Designing a minibinder against a DUF3168 domain-containing protein

Target sequence: MIEAKINDTLKTLCDGRISPLVAEQGTQKPYICYTKVSEVYGDVMSGQSYVTYCFQIDVYAKTLFDAETISKQAYEALKPLKPFNVSNHHDYESDTGLYRATLEFFLLN

Starting minibinder: MSFEKEFEIEVDGYVYDIRLERRDGRWRLDVKVREVSPPRRARRIARRLPREVFDEVRRHARELQRLL

The predicted pose of the binder on its target:
């Protein structure tokens, strides 16, 4: 399953504090959340199908520097999965009181 | 044990139909998008979510966590 590959890829970061969608209450900082935002099955003229996934990776940290640093590490760890249309941005999430570095990308499978 | 929420979010001329489910410690997120004008049939699309949509999804997810 593609989520398991994402989780296994990211487990070397944040002492393995890697959660789908949102972290549990009380999770130590920094931590990473991953979300499969969508998947779309495509058809080709040969009758074979493919799946395009859209993922969002969010790194939460007490400082912007840590969030960005870990996000770059996440991007490097994800490279063997051949992500495309990769983008990143960062902000401050008032609900958690943390900086958030977001990495968005697509995977073809 | 499972919990779910369904809601709509309108951002920049699109309506996102969200179904968020928490079951046995796992999350399922289903998103369909349609244009507001002219309205179209909702469908799944391999797309990024606008930040505002994703933040609202997370607010709902955190609310569901508090009920557990």
């Amino acid at each position: 399953m593609i989520e398991a590959k994402i989780n296994d890829t990211l487990k070397t970061l944040c002492d393995g504090r890697i959660s789908p969608l949102v972290a549990e209450q009380g999770t130590q900082k920094p931590y990473i959340c991953y979300t499969k935002v969508s998947e779309v099955y495509g058809d080709v003229m040969s009758g074979q199908s493919y799946v395009t996934y859209c993922f969002q990776i969010d790194v939460y940290a007490k400082t912007l520097f840590d969030a960005e640093t870990i996000s770059k590490q996440a991007y490097e760890a994800l490279k063997p999965l051949k992500p495309f249309n990769v983008s990143n941005h960062h902000d401050y999430e008032s609900d958690t009181g943390l900086y958030r570095a977001t990495l968005e990308f697509f995977l073809l499978n | 044990m499972s919990f779910e929420k369904e809601f709509e979010i309108e951002v920049d001329g699109y309506v996102y139909d969200i179904r968020l489910e928490r079951r046995d410690g796992r999350w399922r997120l289903d998103v369909k998008v349609r244009e507001v004008s002219p309205p179209r049939r909702a469908r799944r699309i391999a797309r990024r979510l606008p930040r505002e949509v994703f933040d609202e999804v997370r607010r709902h997810a955190r609310e569901l966590q508090r009920l557990l």

All structures and binding effects described here were inferred by computation, and none was observed in an experiment.

The first step made the changes F54M and R58Q in the binder's helix, and the predicted effect on binding was positive. Met54 kept the old phenylalanine's packing against target Thr35 and Gln56 but left Leu21. Gln58, like the arginine, hydrogen-bonded to the target's Leu21 backbone and Tyr60, and it exchanged a salt bridge to target Asp58 for a hydrogen bond. Removing a positive charge near target Arg100 may have helped, although neither change was tested alone. Binder Arg51 lost its salt bridge to target Asp91. This variant became the parent sequence.

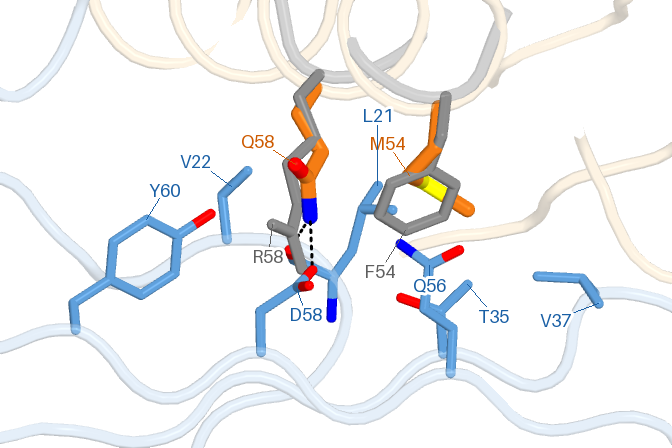
R58Q and F54M near target Leu21, Thr35, Gln56 and Asp58, with old side chains gray, new ones orange and target residues blue. Each close-up shows one of several predicted models, with close polar atoms joined by dashes; a bond that most other predictions lack is treated as absent in the text.

Following L29F, I45F, Q58D and R59N, predicted binding was greatly reduced. No reliable pose emerged, so only the parent's contacts offered clues. Binder Leu29 and Ile45 had merely grazed the target. In the helix, an aspartate at 58 would have faced the like charge of target Asp58, and Asn59 could not replace the arginine's salt bridge to target Asp95. The parent sequence was kept.

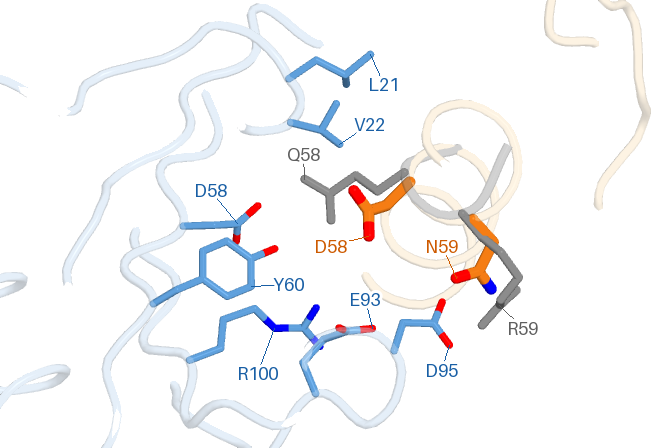
Q58D and R59N overlaid on the parent's pose, near target Asp58, Tyr60 and Asp95.

For L20E and R59L, the predicted outcome was a large loss of affinity, with no dependable model of the complex. The salt bridge to target Asp95 was again removed, while a charge replaced a second-strand leucine that lay lightly against target Leu21. Either could have been costly, and both were discarded.

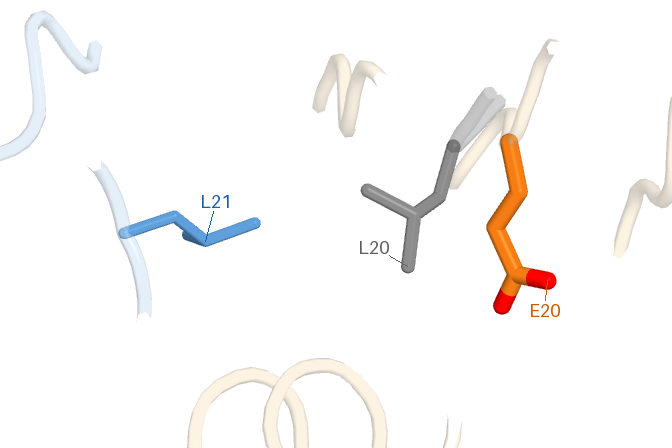
L20E overlaid on the parent's pose, beside target Leu21.

The variant with M54W and A61W had far lower predicted affinity than the parent sequence and could not be placed with confidence. Binder Met54 had rested on target Thr35 and Gln56, and Ala61 on target Leu21 and Val22. Tryptophans probably overfilled this face of the helix, and the pair was dropped.

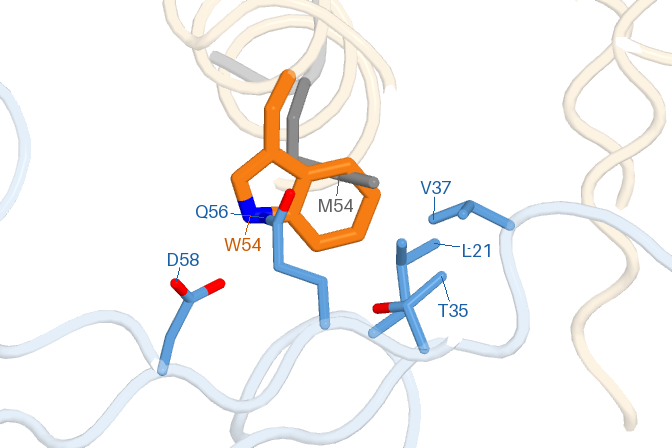
M54W overlaid on the parent's pose, near target Thr35, Val37 and Gln56.

I9V and K32L, in the binder's first and third strands, were predicted to strengthen binding. Neither position touched the target steadily before or after. Elsewhere, binder Val57 gained packing on target Leu21, while binder Ala46 left target Val40, Thr52 and Phe106. The benefit may have come indirectly through the binder's fold. This became the new parent sequence.

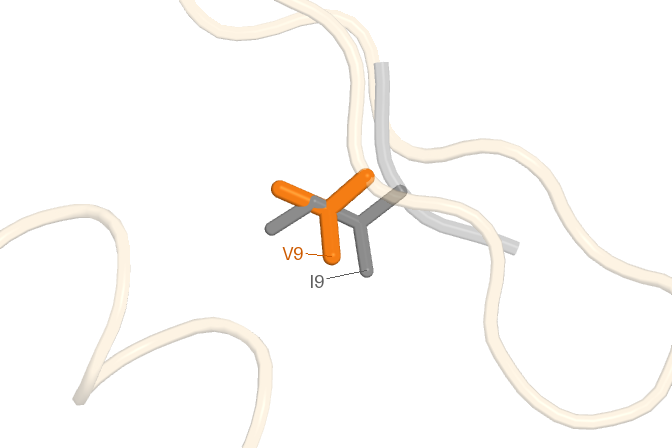
I9V, with no target residue close enough to be drawn.

The predicted effect of L29F and R48S was strongly negative. The binder's loop residue Arg48 had formed a salt bridge to target Glu104, hydrogen-bonded to Ser87 and the Asn85 backbone, and packed on Phe106. The short serine only skimmed the surface. Binder Phe29 packed on target Thr35, and other contacts appeared, but these apparently did not compensate. The parent sequence stood.

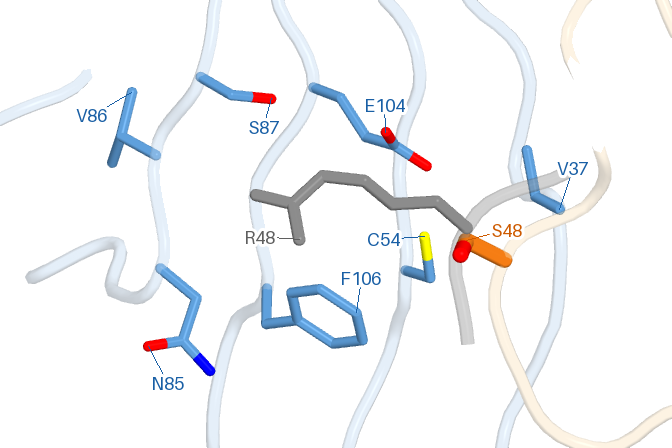
R48S near target Asn85, Ser87, Glu104 and Phe106.

Following L29V, E52A, A61V and E63L, modelled binding fell sharply. Binder positions 52 and 63 made no steady contact in either form. Val29 now packed on target Leu21, and Val61 met target Leu21 and Val22 as the alanine had. However, binder Trp27 lost its packing on target Pro20 and Val22, and binder Gln65 also left Val22, suggesting that the valines disturbed the fit around this hydrophobic patch. None of the changes was kept.

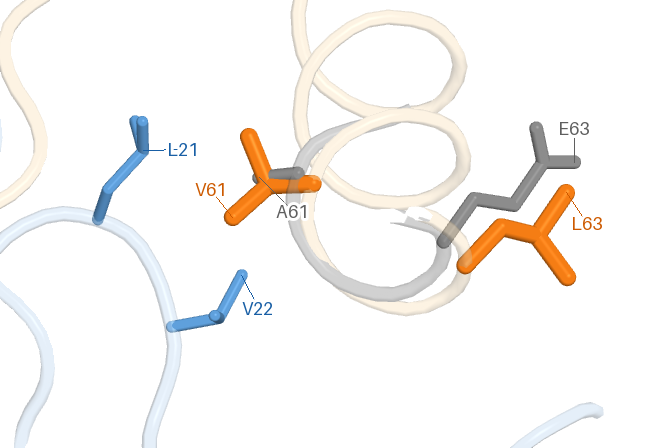
A61V and E63L, shown with target Leu21 and Val22.

For R62Y and Q65H, the prediction was a large loss of affinity, and no credible pose was found. Both original helix residues had packed on target Val22. Rigid rings may have fitted there less readily than long, flexible side chains. The parent sequence was retained.

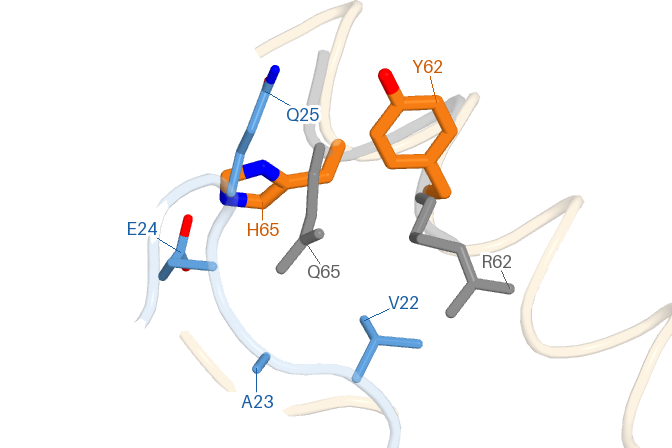
R62Y and Q65H overlaid on the parent's pose, near target Val22, Ala23 and Glu24.

The variant carrying the loop changes D12G and I45R had higher predicted affinity than the parent sequence and replaced it. Binder position 12 stayed out of steady contact, and Arg45 only brushed target Glu39 and Val40, much as the isoleucine had brushed that stretch. Binder Arg47 gained a backbone hydrogen bond to target Ser38, while binder Arg48 lost its bond to the target's Asn85 backbone. A better-seated loop was a possible explanation.

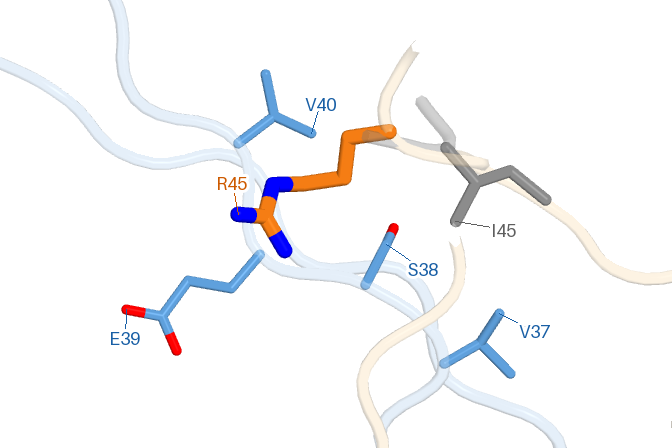
I45R beside target Val37, Ser38, Glu39 and Val40.

L20I, L29F, R45M and M54H were predicted to weaken binding greatly, and the complex could not be modelled reliably. Of the replaced residues, only Met54 had packed firmly, on target Thr35 and Gln56, where a polar ring may have fitted poorly. L29F had also appeared in earlier unfavorable variants, so the cause remained open. All were set aside.

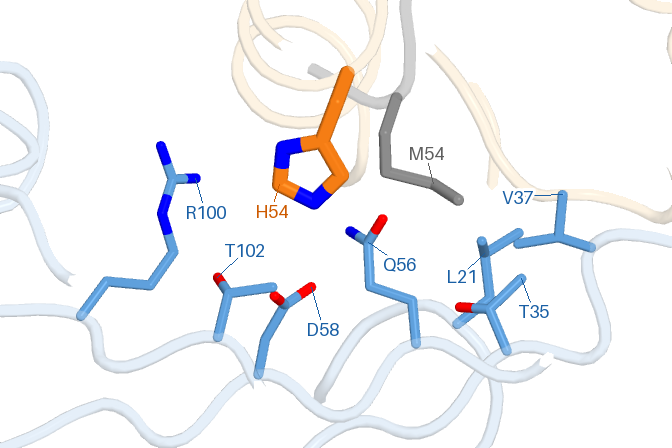
M54H overlaid on the parent's pose, near target Thr35, Gln56 and Asp58.

The computed effect of F3V, P38E, R47V and Q65L was positive. Binder Val47 kept the backbone hydrogen bond to target Ser38 and added packing on Phe106. Valine favors an extended backbone and offers a compact hydrophobic surface, which plausibly suited this site beside the target's strands. Binder Gln58 gained packing on target Leu21, while Leu65 touched target Val22 more lightly than the glutamine had. Positions 3 and 38 of the binder made no steady contact. The changes entered the parent sequence together, with no individual credit established.

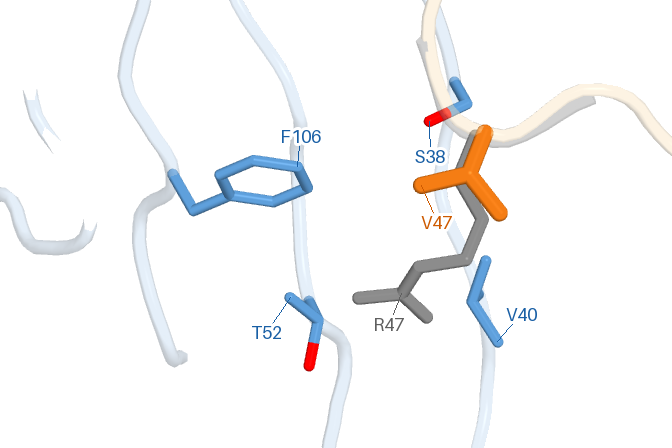
R47V near target Ser38, Val40 and Phe106.

Following V47L and R51Q, predicted binding was much reduced. Binder Leu47 kept the backbone bond but packed on target Val40 instead of Phe106. In the helix, Arg51 had by now formed a salt bridge to target Asp58 and a hydrogen bond to Thr102, while lying against Arg100 despite their like charges. Gln51 bonded to target Gln56 and His89 instead, perhaps a poor exchange for a charge pair. The parent sequence remained.

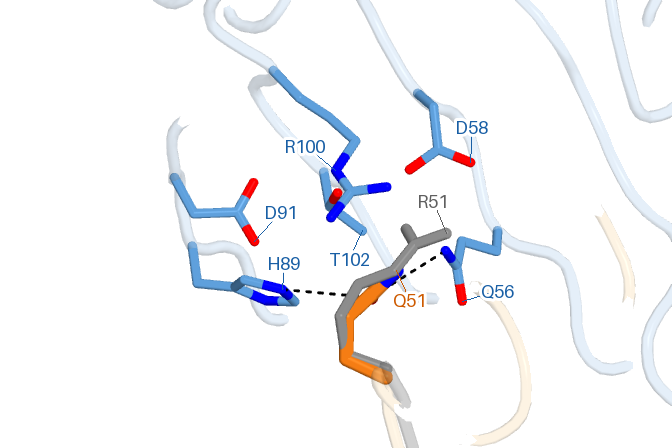
R51Q among target Gln56, Asp58, His89 and Thr102.

For V47K and A61V, the computed outcome was a steep loss of affinity. Binder Lys47 packed on target Cys54 and Phe106 but lacked the backbone bond to Ser38. Val61 kept the alanine's partners, yet binder Trp27 lost its hold on target Pro20 and binder Val57 left target Leu21. Trp27 had also left Pro20 in the earlier A61V variant, hinting that even a little extra bulk at 61 was disruptive. Neither change was adopted.

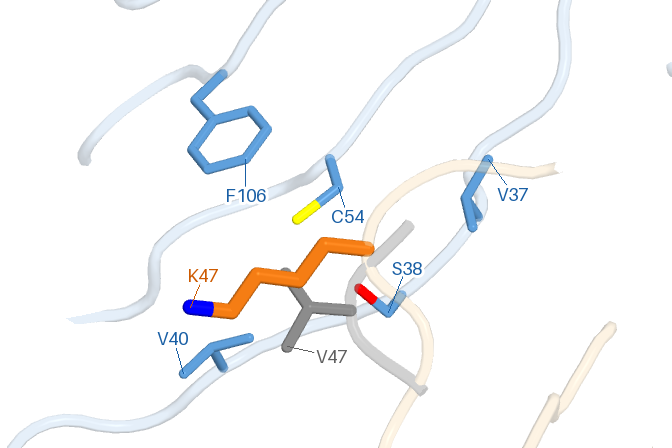
V47K near target Ser38, Cys54 and Phe106.

The variant with M54I and V57K fell far below the parent sequence in predicted affinity and had no trustworthy pose. Lysine put a charge where binder Val57 had packed on target Leu21, and the branched isoleucine may have followed target Thr35 and Gln56 less well than methionine. Both changes were dropped.

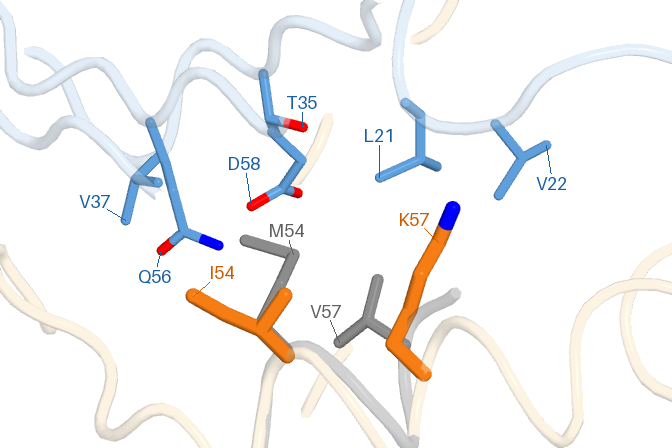
M54I and V57K overlaid on the parent's pose, near target Leu21, Thr35 and Gln56.

L29V, R51K, D55Y and R62Y were predicted to weaken binding severely, leaving the pose uncertain. Binder Leu29 had been peripheral, but Tyr55 removed the aspartate's salt bridge to target Arg100. Lys51 kept a positive charge without the arginine's broad hydrogen-bonding group, and Tyr62 again put a ring beside target Val22. Their effects could not be separated, and the parent sequence was kept.

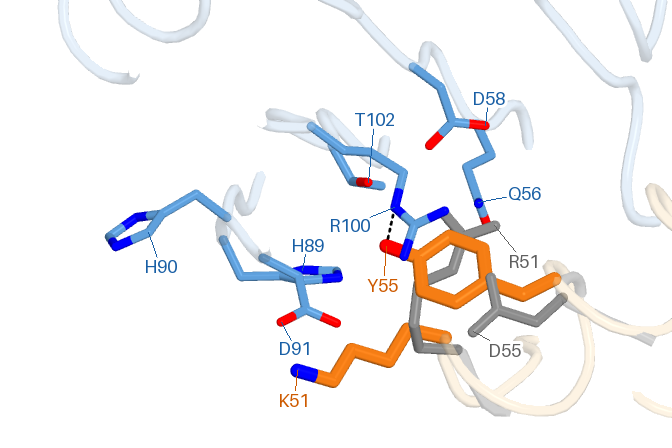
R51K and D55Y near target Asp58, Arg100 and Thr102.

The modelled effect of L20F, R48Q, V57S and R62G was strongly negative, and the binder took a different pose. Binder Phe20 packed on target Leu21, which the leucine had only grazed. Position 48 left target Phe106 for the region around Gln25 and Thr27. Ser57 scarcely reached target Leu21, and Gly62 lost the contact with target Val22. Shrinking these helix side chains may have released the original pose. The variant was not carried forward.

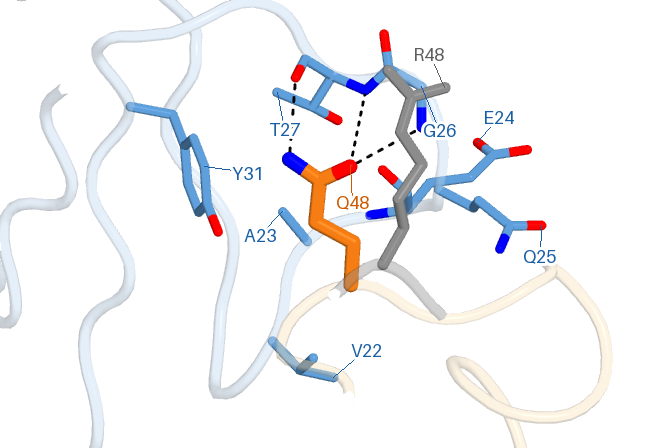
R48Q near target Gln25, Gly26 and Thr27, with the parent binder overlaid on the variant's pose.

Following L49P and R51F, predicted binding was greatly reduced and the pose shifted. Binder Pro49 still packed on target Val37, though proline constrains a loop. Phe51 lay against target Gln56, His89 and Glu104 but could not supply the arginine's polar bonds to target Asp58 and Thr102. Binder Trp27 also left target Pro20 and Leu21. The parent sequence stayed as it was.

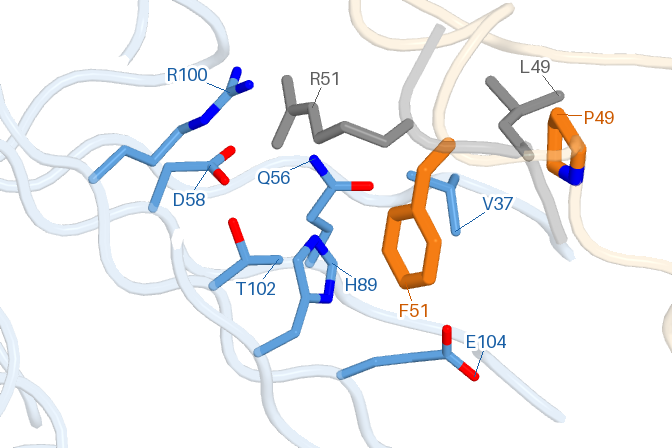
R51F and L49P near target Val37, Gln56, His89 and Glu104.

The best design overall therefore carried F3V, I9V, D12G, K32L, P38E, I45R, R47V, F54M, R58Q and Q65L. It had a confidently modelled interface and was predicted to bind far better than the starting design.

Final sequence: MSVEKEFEVEVGGYVYDIRLERRDGRWRLDVLVREVSEPRRARRRAVRLPREVMDEVQRHARELLRLL

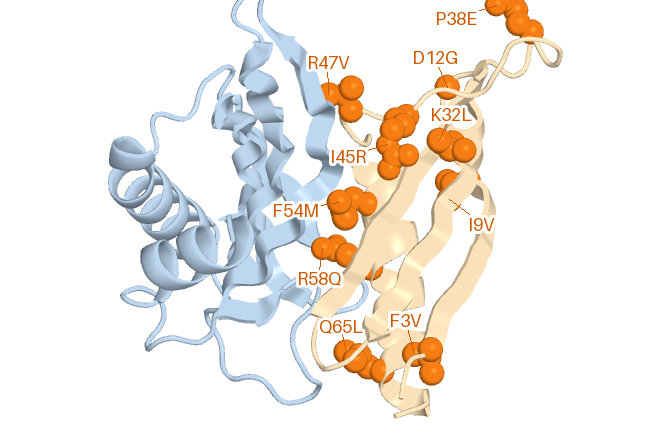
The whole final complex, with the target pale blue, the binder pale orange and side chains that differ from the start as orange spheres.

The predictions favored a close hydrophobic fit around target Pro20, Leu21 and Val22, supplied by binder Trp27, Val57, a small Ala61 and the flexible Arg62. On the target's strands, they favored methionine at binder position 54 against Thr35 and Gln56, and a neutral hydrogen-bonding glutamine at 58 reaching target Asp58 and the Leu21 backbone. Binder Arg51 and Asp55 provided opposite charges for target Asp58 and Arg100, respectively. In the binder's loop, Val47 combined a backbone bond to target Ser38 with packing on Phe106, Arg48 also lay on Phe106, and Leu49 covered target Val37.

The predictions disfavored variants that enlarged binder Ala61, introduced rings at 54 or 62, made 57 polar, shortened Arg48, or replaced Leu20, Leu29, Val47, Arg51 or Arg59. Because every step combined changes, these preferences remained inferences about individual positions.